# Shaping a nanobody against a putative polygalacturonase inhibitor

The surface our binder covers lies near the start of the target chain, where short strands and loops present a mix of greasy and charged side chains. The target is putative polygalacturonase inhibitor 1 from commelinids, possibly just one domain of it, and the binder is a nanobody.

Here is the target: MTKIDLSWNELEFDMTRVVFPRRLTKLDLSHNRIRGRVSKSLMDLNQLKDLNLTYNQLCGEIPTGRAMVSHGAECYLHNKCLCGTPLPPCHKASRS

And here is the starting nanobody: QVQLQESGGGLVQAGGSLRLSCAASGSFFSDDAMGWYRQAPGKEREFVAAIFDEEFIVYADSVKGRFTISRDNAKNTVYLQMNSLKPEDTAVYYCAVRRLDGEPTRYWGQGTQVTVSS

Here is the predicted structure of the unmutated complex.
């Protein structure tokens, strides 16, 4: 299986520990109600060319690494509270 | 076009089990995503479970560990095994199929009532 397009499906689950098929070339989960953190499983998808996670309820730091940055910021927009490269850094309490 | 017929609903006491079936007819292919949704009176329809193939299955948090989705492509049928049922599971359950062949079209069944008494 190489392509998943489940956009606009009213999906509602926690993505944090979801494991995706390793040969995936396209993943479009946009326009759902998916929550949790962006799954680290995405870092292992070396053939993934198209990623779209926009318009969900994802939150937290995007896994660090070139695989996550290579898709650009646009595929992560319009979520609840995503942060970290390629998006702006996560805010942490400062001791100043 | 795809036509979907749900069955297996009914009245069951809390802690009980039901198995829902959804038979698909028309132009239905094994690569289509299949899922279950539910709607309680006065609430928006909510996602329950989806199966894309045997490698990709997702569940709503409220049913994870209690419900199991499966499919039999030879019979063009998707199943929902519902265990440890709670009154909060009371709803009309709808089967849905999403075609992967272009337009984001999702086909719905007519629904089957599940009632869980306390």

Residues are numbered sequentially along each chain, not by an antibody scheme. Every structure and every change in binding comes from computation, with nothing measured at the bench. Each candidate is made from, and compared with, the best so far, which we call the working design.

## E55V

We begin in the binder's CDR2, where E55 only grazes the target's M1 and P21. With valine there, predicted binding is essentially unchanged. V55 rests against M1, but that apparently offers no net gain, so we keep glutamate.

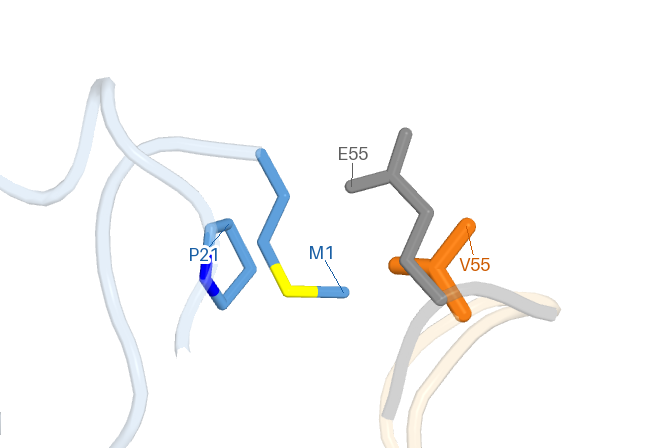
E55V near the target's M1 and P21, with the old side chain gray, the new one orange and target residues blue. Dashes in these pictures mark polar contacts in a single prediction; the text goes by what most predictions agree on, which may be fewer bonds.

## V58F

Also in CDR2, V58 sits against the target's F13. Putting phenylalanine in its place gives a poorer predicted binder. The calculation cannot place this candidate reliably, so we have no new contacts to read; the ring may simply be too bulky. Valine stays.

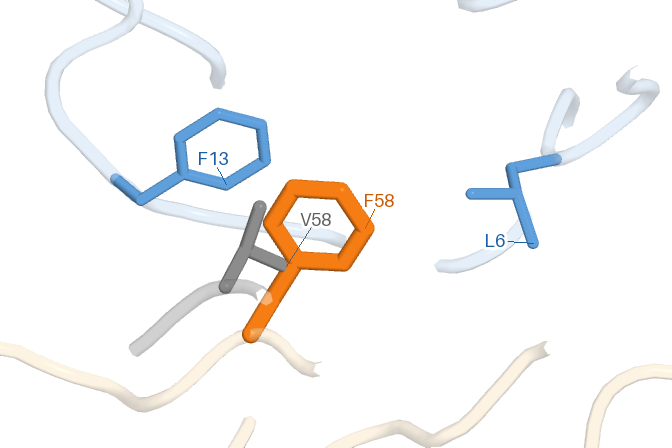
V58F beside the target's L6 and F13.

## F56S

The CDR2 residue F56 nestles among the target's I4, L6, V18 and F20. Changing it to serine is predicted to be severely damaging. No dependable pose emerges, and a small polar side chain probably leaves this hydrophobic patch uncovered. We keep the ring.

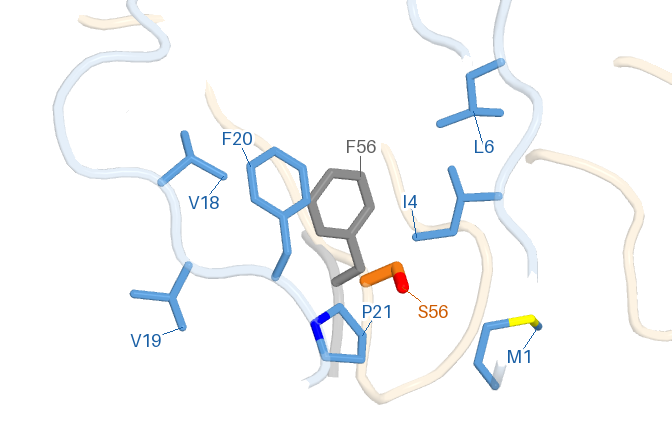
F56S and the target patch around I4, L6, V18 and F20.

## R106E

Now to CDR3. R106 lies against the target's N9, hydrogen-bonds to its backbone and forms a salt bridge with E10. When it becomes glutamate, predicted binding is sharply reduced. The pose is uncertain, but an acid facing E10 would plausibly turn attraction into repulsion. Arginine stays.

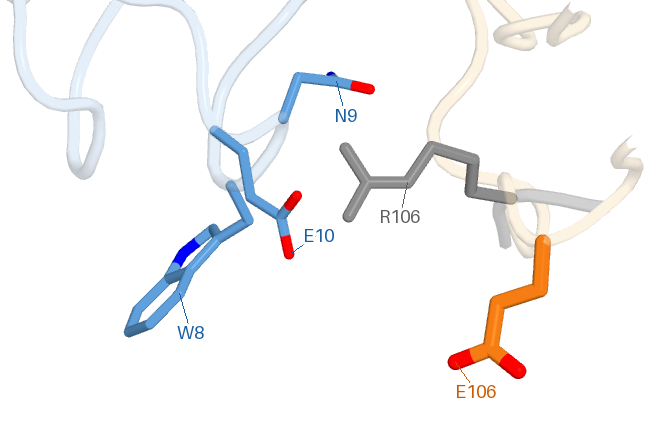
R106E near the target's W8, N9 and E10.

## Y59L and R106S

This candidate changes Y59 in CDR2, which brushes the target's F13, along with R106, the partner of N9 and E10. The pair is disfavored by the calculation. L59 still only brushes F13, while S106 makes no lasting contact. Losing arginine's interactions is the likelier cause, though we cannot separate the substitutions. Neither is kept.

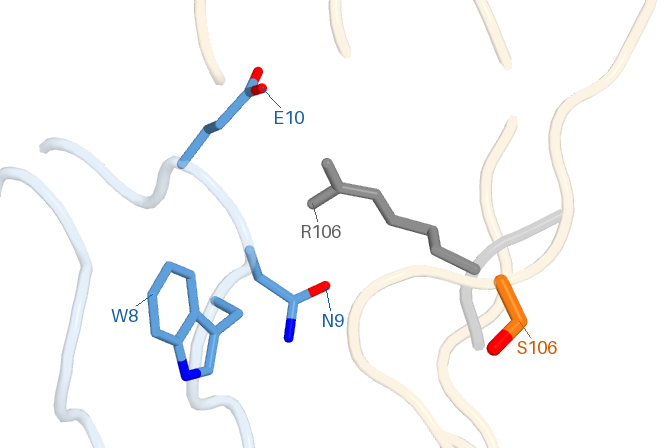
R106S near the target's W8, N9 and E10.

## F56M

Next, methionine replaces F56 against the target's I4, L6, V18 and F20. This is a poorer predicted binder. M56 touches V18, F20 and P21 but lets go of I4 and L6. Elsewhere, the binder's R98 gains a hydrogen bond to N9 and its L100 reaches M1, without making up the difference. A flexible chain seems to cover the patch less well than the ring, which we retain.

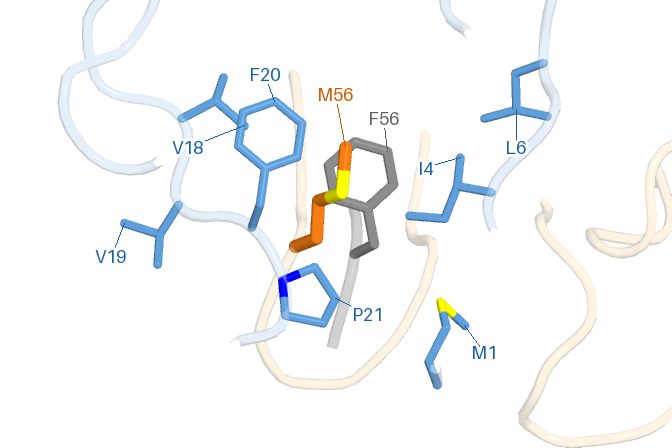
F56M among the target's I4, L6, V18, F20 and P21.

## R98T and R106L

Here we replace two CDR3 arginines. R98 hydrogen-bonds to the backbone of the target's D5 and S7 and forms a salt bridge with D5, while R106 engages N9 and E10. Together the substitutions are predicted to be tolerated, with no clear gain. T98 touches L6 and N9 and hydrogen-bonds to N9, L106 leans on N9, and the binder's D53 leaves M1. These new contacts may offset the lost salt bridges. The working design stays as it is.

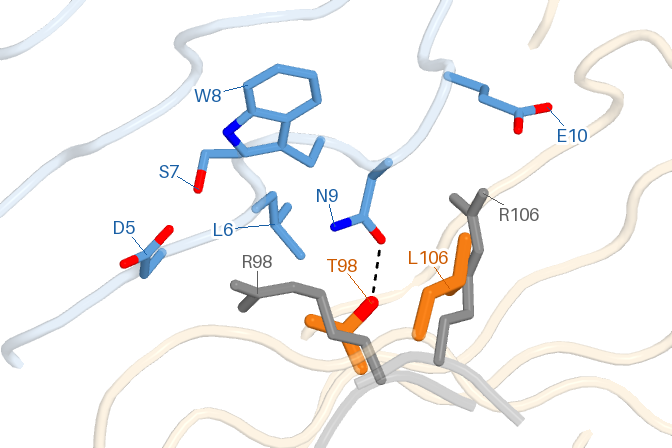
R98T and R106L along the target's D5 to E10.

## F52L

Back in CDR2, F52 contacts the target's M1, I4 and L6. With leucine, predicted binding is improved. L52 keeps M1 and I4 but loses L6, so the contacts alone do not explain the gain; perhaps the smaller side chain settles more easily. F52L enters the working design.

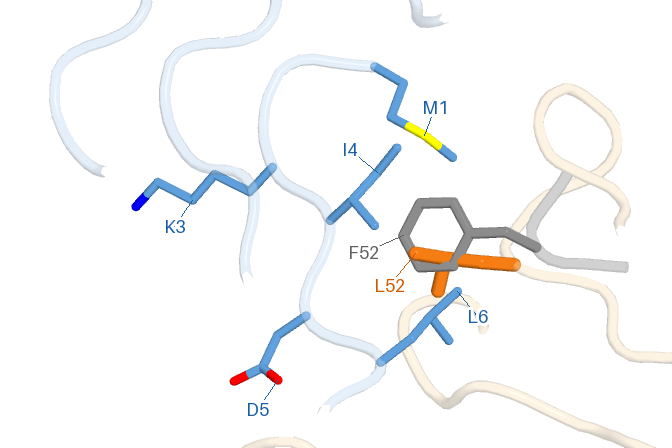
F52L beside the target's M1, I4 and L6.

## V58W

We return to V58, which rests on the target's F13, and try tryptophan. The calculation strongly disfavors it and finds no trustworthy pose. Taken with phenylalanine, this suggests little room here, with the larger ring costing more. Valine remains.

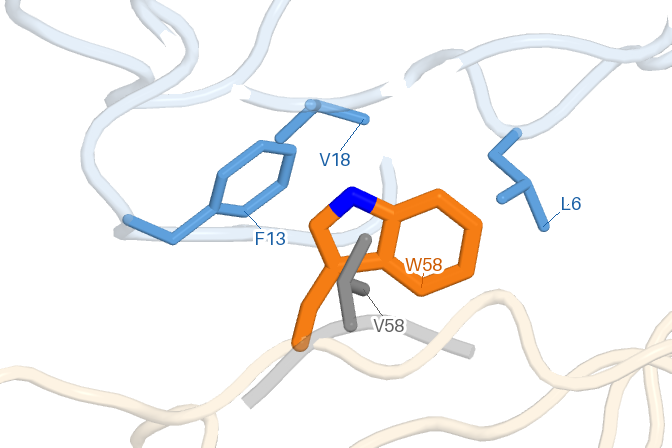
V58W near the target's L6, F13 and V18.

## E55F

In the current working design, E55 touches the target's M1 and P21 and hydrogen-bonds to the M1 backbone. Phenylalanine here is predicted to be damaging. F55 has no stable target contact, although the binder's R106 gains a hydrogen bond to the W8 backbone. Since valine was tolerated, the trouble may be losing touch with M1 more than losing the charge. We keep E55.

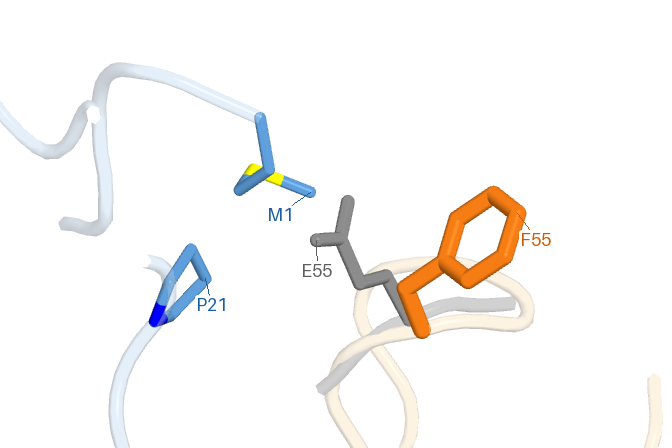
E55F near the target's M1 and P21.

## A33I and R98A

A33, in CDR1, just reaches the target's L6, while R98 engages D5, S7 and N9. Making them isoleucine and alanine yields a much poorer predicted binder. I33 meets I4 and L6, but A98 only skims L6. The binder's V58 gains V18, while its D53 loses M1 and its F56 loses M1 and I4. Missing polar bonds, crowding by isoleucine, or both could be responsible. Neither substitution is kept.

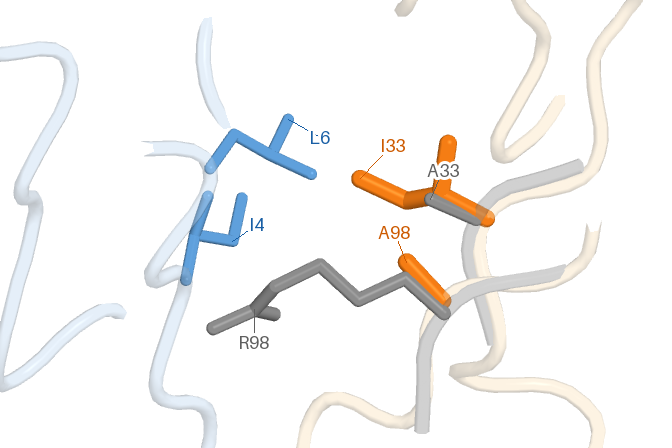
A33I and R98A near the target's I4 and L6, with the old binder laid onto the new pose.

## D53Y

D53, in CDR2, touches the target's M1. Tyrosine leaves predicted binding about the same. Y53 also touches M1, so the ring apparently adds little, and aspartate stays.

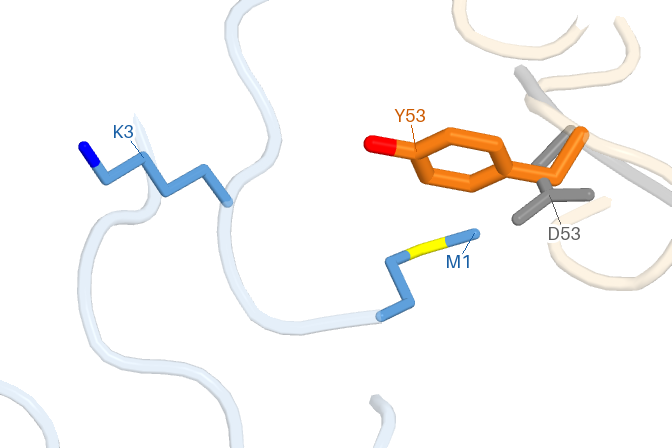
D53Y beside the target's M1 and K3.

## E54T and P104R

E54 in CDR2 has no persistent target contact, and P104 in CDR3 lies against the target's W8. Replacing them with threonine and arginine is predicted to be advantageous. T54 still makes no regular contact, whereas R104 forms a salt bridge with D5 and a hydrogen bond to S7. The binder's R98 picks up W8, and its D53 loses M1. Arginine's new bonds are an appealing explanation, but neither substitution is tested alone. Both are carried forward.

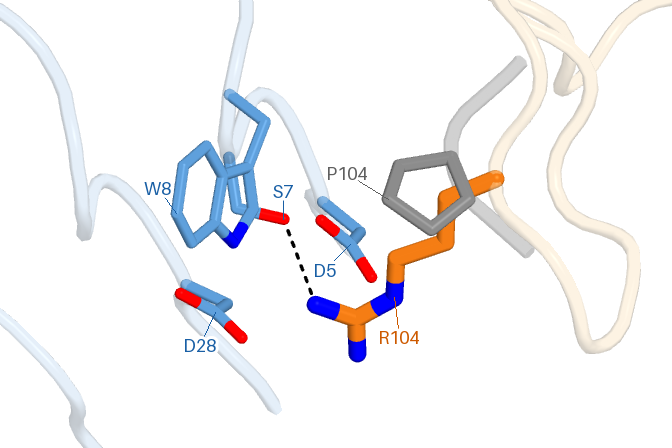
P104R among the target's D5, S7, W8 and D28.

## F56K and L100F

F56 now spans the target's M1, I4, L6, V18 and F20, and L100 in CDR3 rests against D5. With lysine and phenylalanine in their places, predicted binding is greatly reduced. The candidate cannot be positioned with confidence. A charge in the greasy patch is a likely problem, consistent with the other losses at position 56, though L100F may contribute. We discard both.

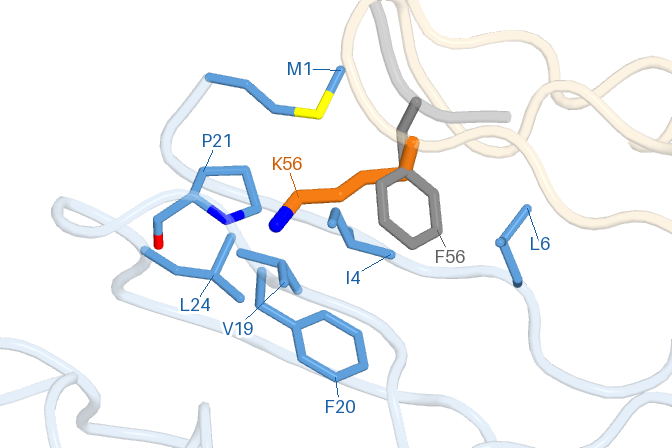
F56K near the target's I4, L6, F20 and P21, with the variant laid onto the earlier design's pose.

## A33V

This time A33, which lightly touches the target's L6 and N9, changes alone, to valine. The result is a better predicted binder. V33 fits against both residues, the binder's L52 regains L6, and its R98 trades contact with W8 for a hydrogen bond to the D5 backbone. The binder's R104 also nears the target's similarly charged K26. Valine probably fills a small gap, and it joins the working design.

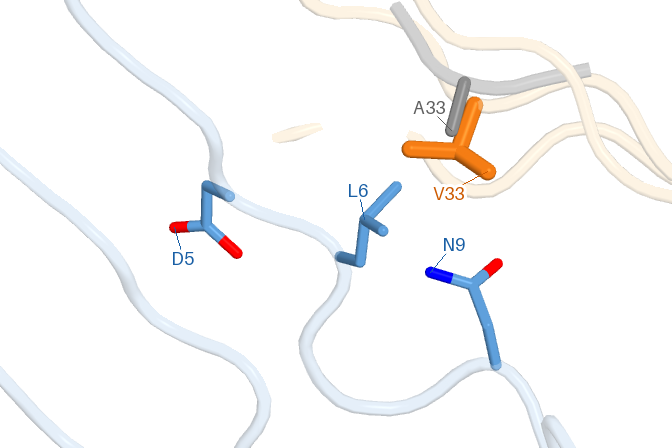
A33V beside the target's D5, L6 and N9.

## R106L

R106 still hydrogen-bonds to the target's N9 backbone and forms its salt bridge with E10. Leucine, now introduced alone, is heavily disfavored by the calculation. L106 touches N9 and E10 but can make neither bond. The binder's R98 gains W8 but loses its bonds to D5, its L52 loses L6, and its D61 nears the target's acidic D14. Leucine was tolerated alongside R98T in an earlier background, so its cost seems to depend on its neighbors. Arginine stays.

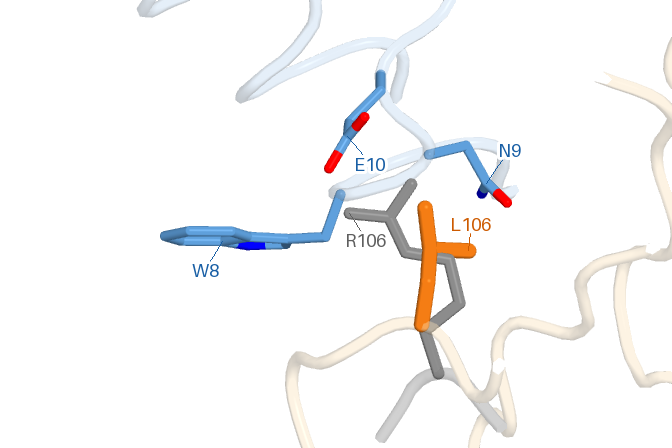
R106L near the target's W8, N9 and E10.

## What the target asks of a binder

The best design overall carries A33V, F52L, E54T and P104R. It is a far better predicted binder than the start, with a confidently modelled interface.

Its sequence is: QVQLQESGGGLVQAGGSLRLSCAASGSFFSDDVMGWYRQAPGKEREFVAAILDTEFIVYADSVKGRFTISRDNAKNTVYLQMNSLKPEDTAVYYCAVRRLDGERTRYWGQGTQVTVSS

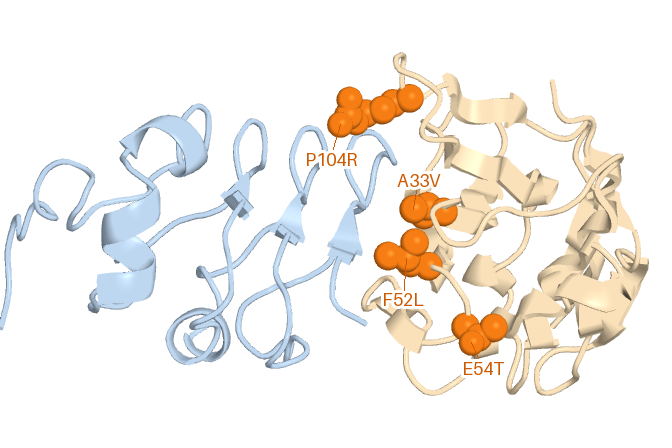
The whole final complex, with the target pale blue, the binder pale orange and side chains that differ from the start as orange spheres.

The predictions favor well-fitted hydrophobic side chains over the target's M1, I4, L6, F20 and P21. That means phenylalanine at binder position 56, with leucine at 52 and valine at 33 alongside. Against the target's F13, they favor a compact valine at 58.

Along the target's D5 to E10, they favor arginines that pair with acids and donate hydrogen bonds: 98 and 104 toward D5 and S7, and 106 toward N9 and E10. The case for 104 rests on a paired substitution, and 98 and 106 could once be replaced together without predicted loss. The binder's framework also contributes, through Y37 with N9, R45 with E10, F47 with L11 and E12, and D61 with R35, though none of these is varied.

The calculations argue against giving up the ring at 56, adding rings at 55 or 58, placing an acid at 106, or removing that arginine on its own.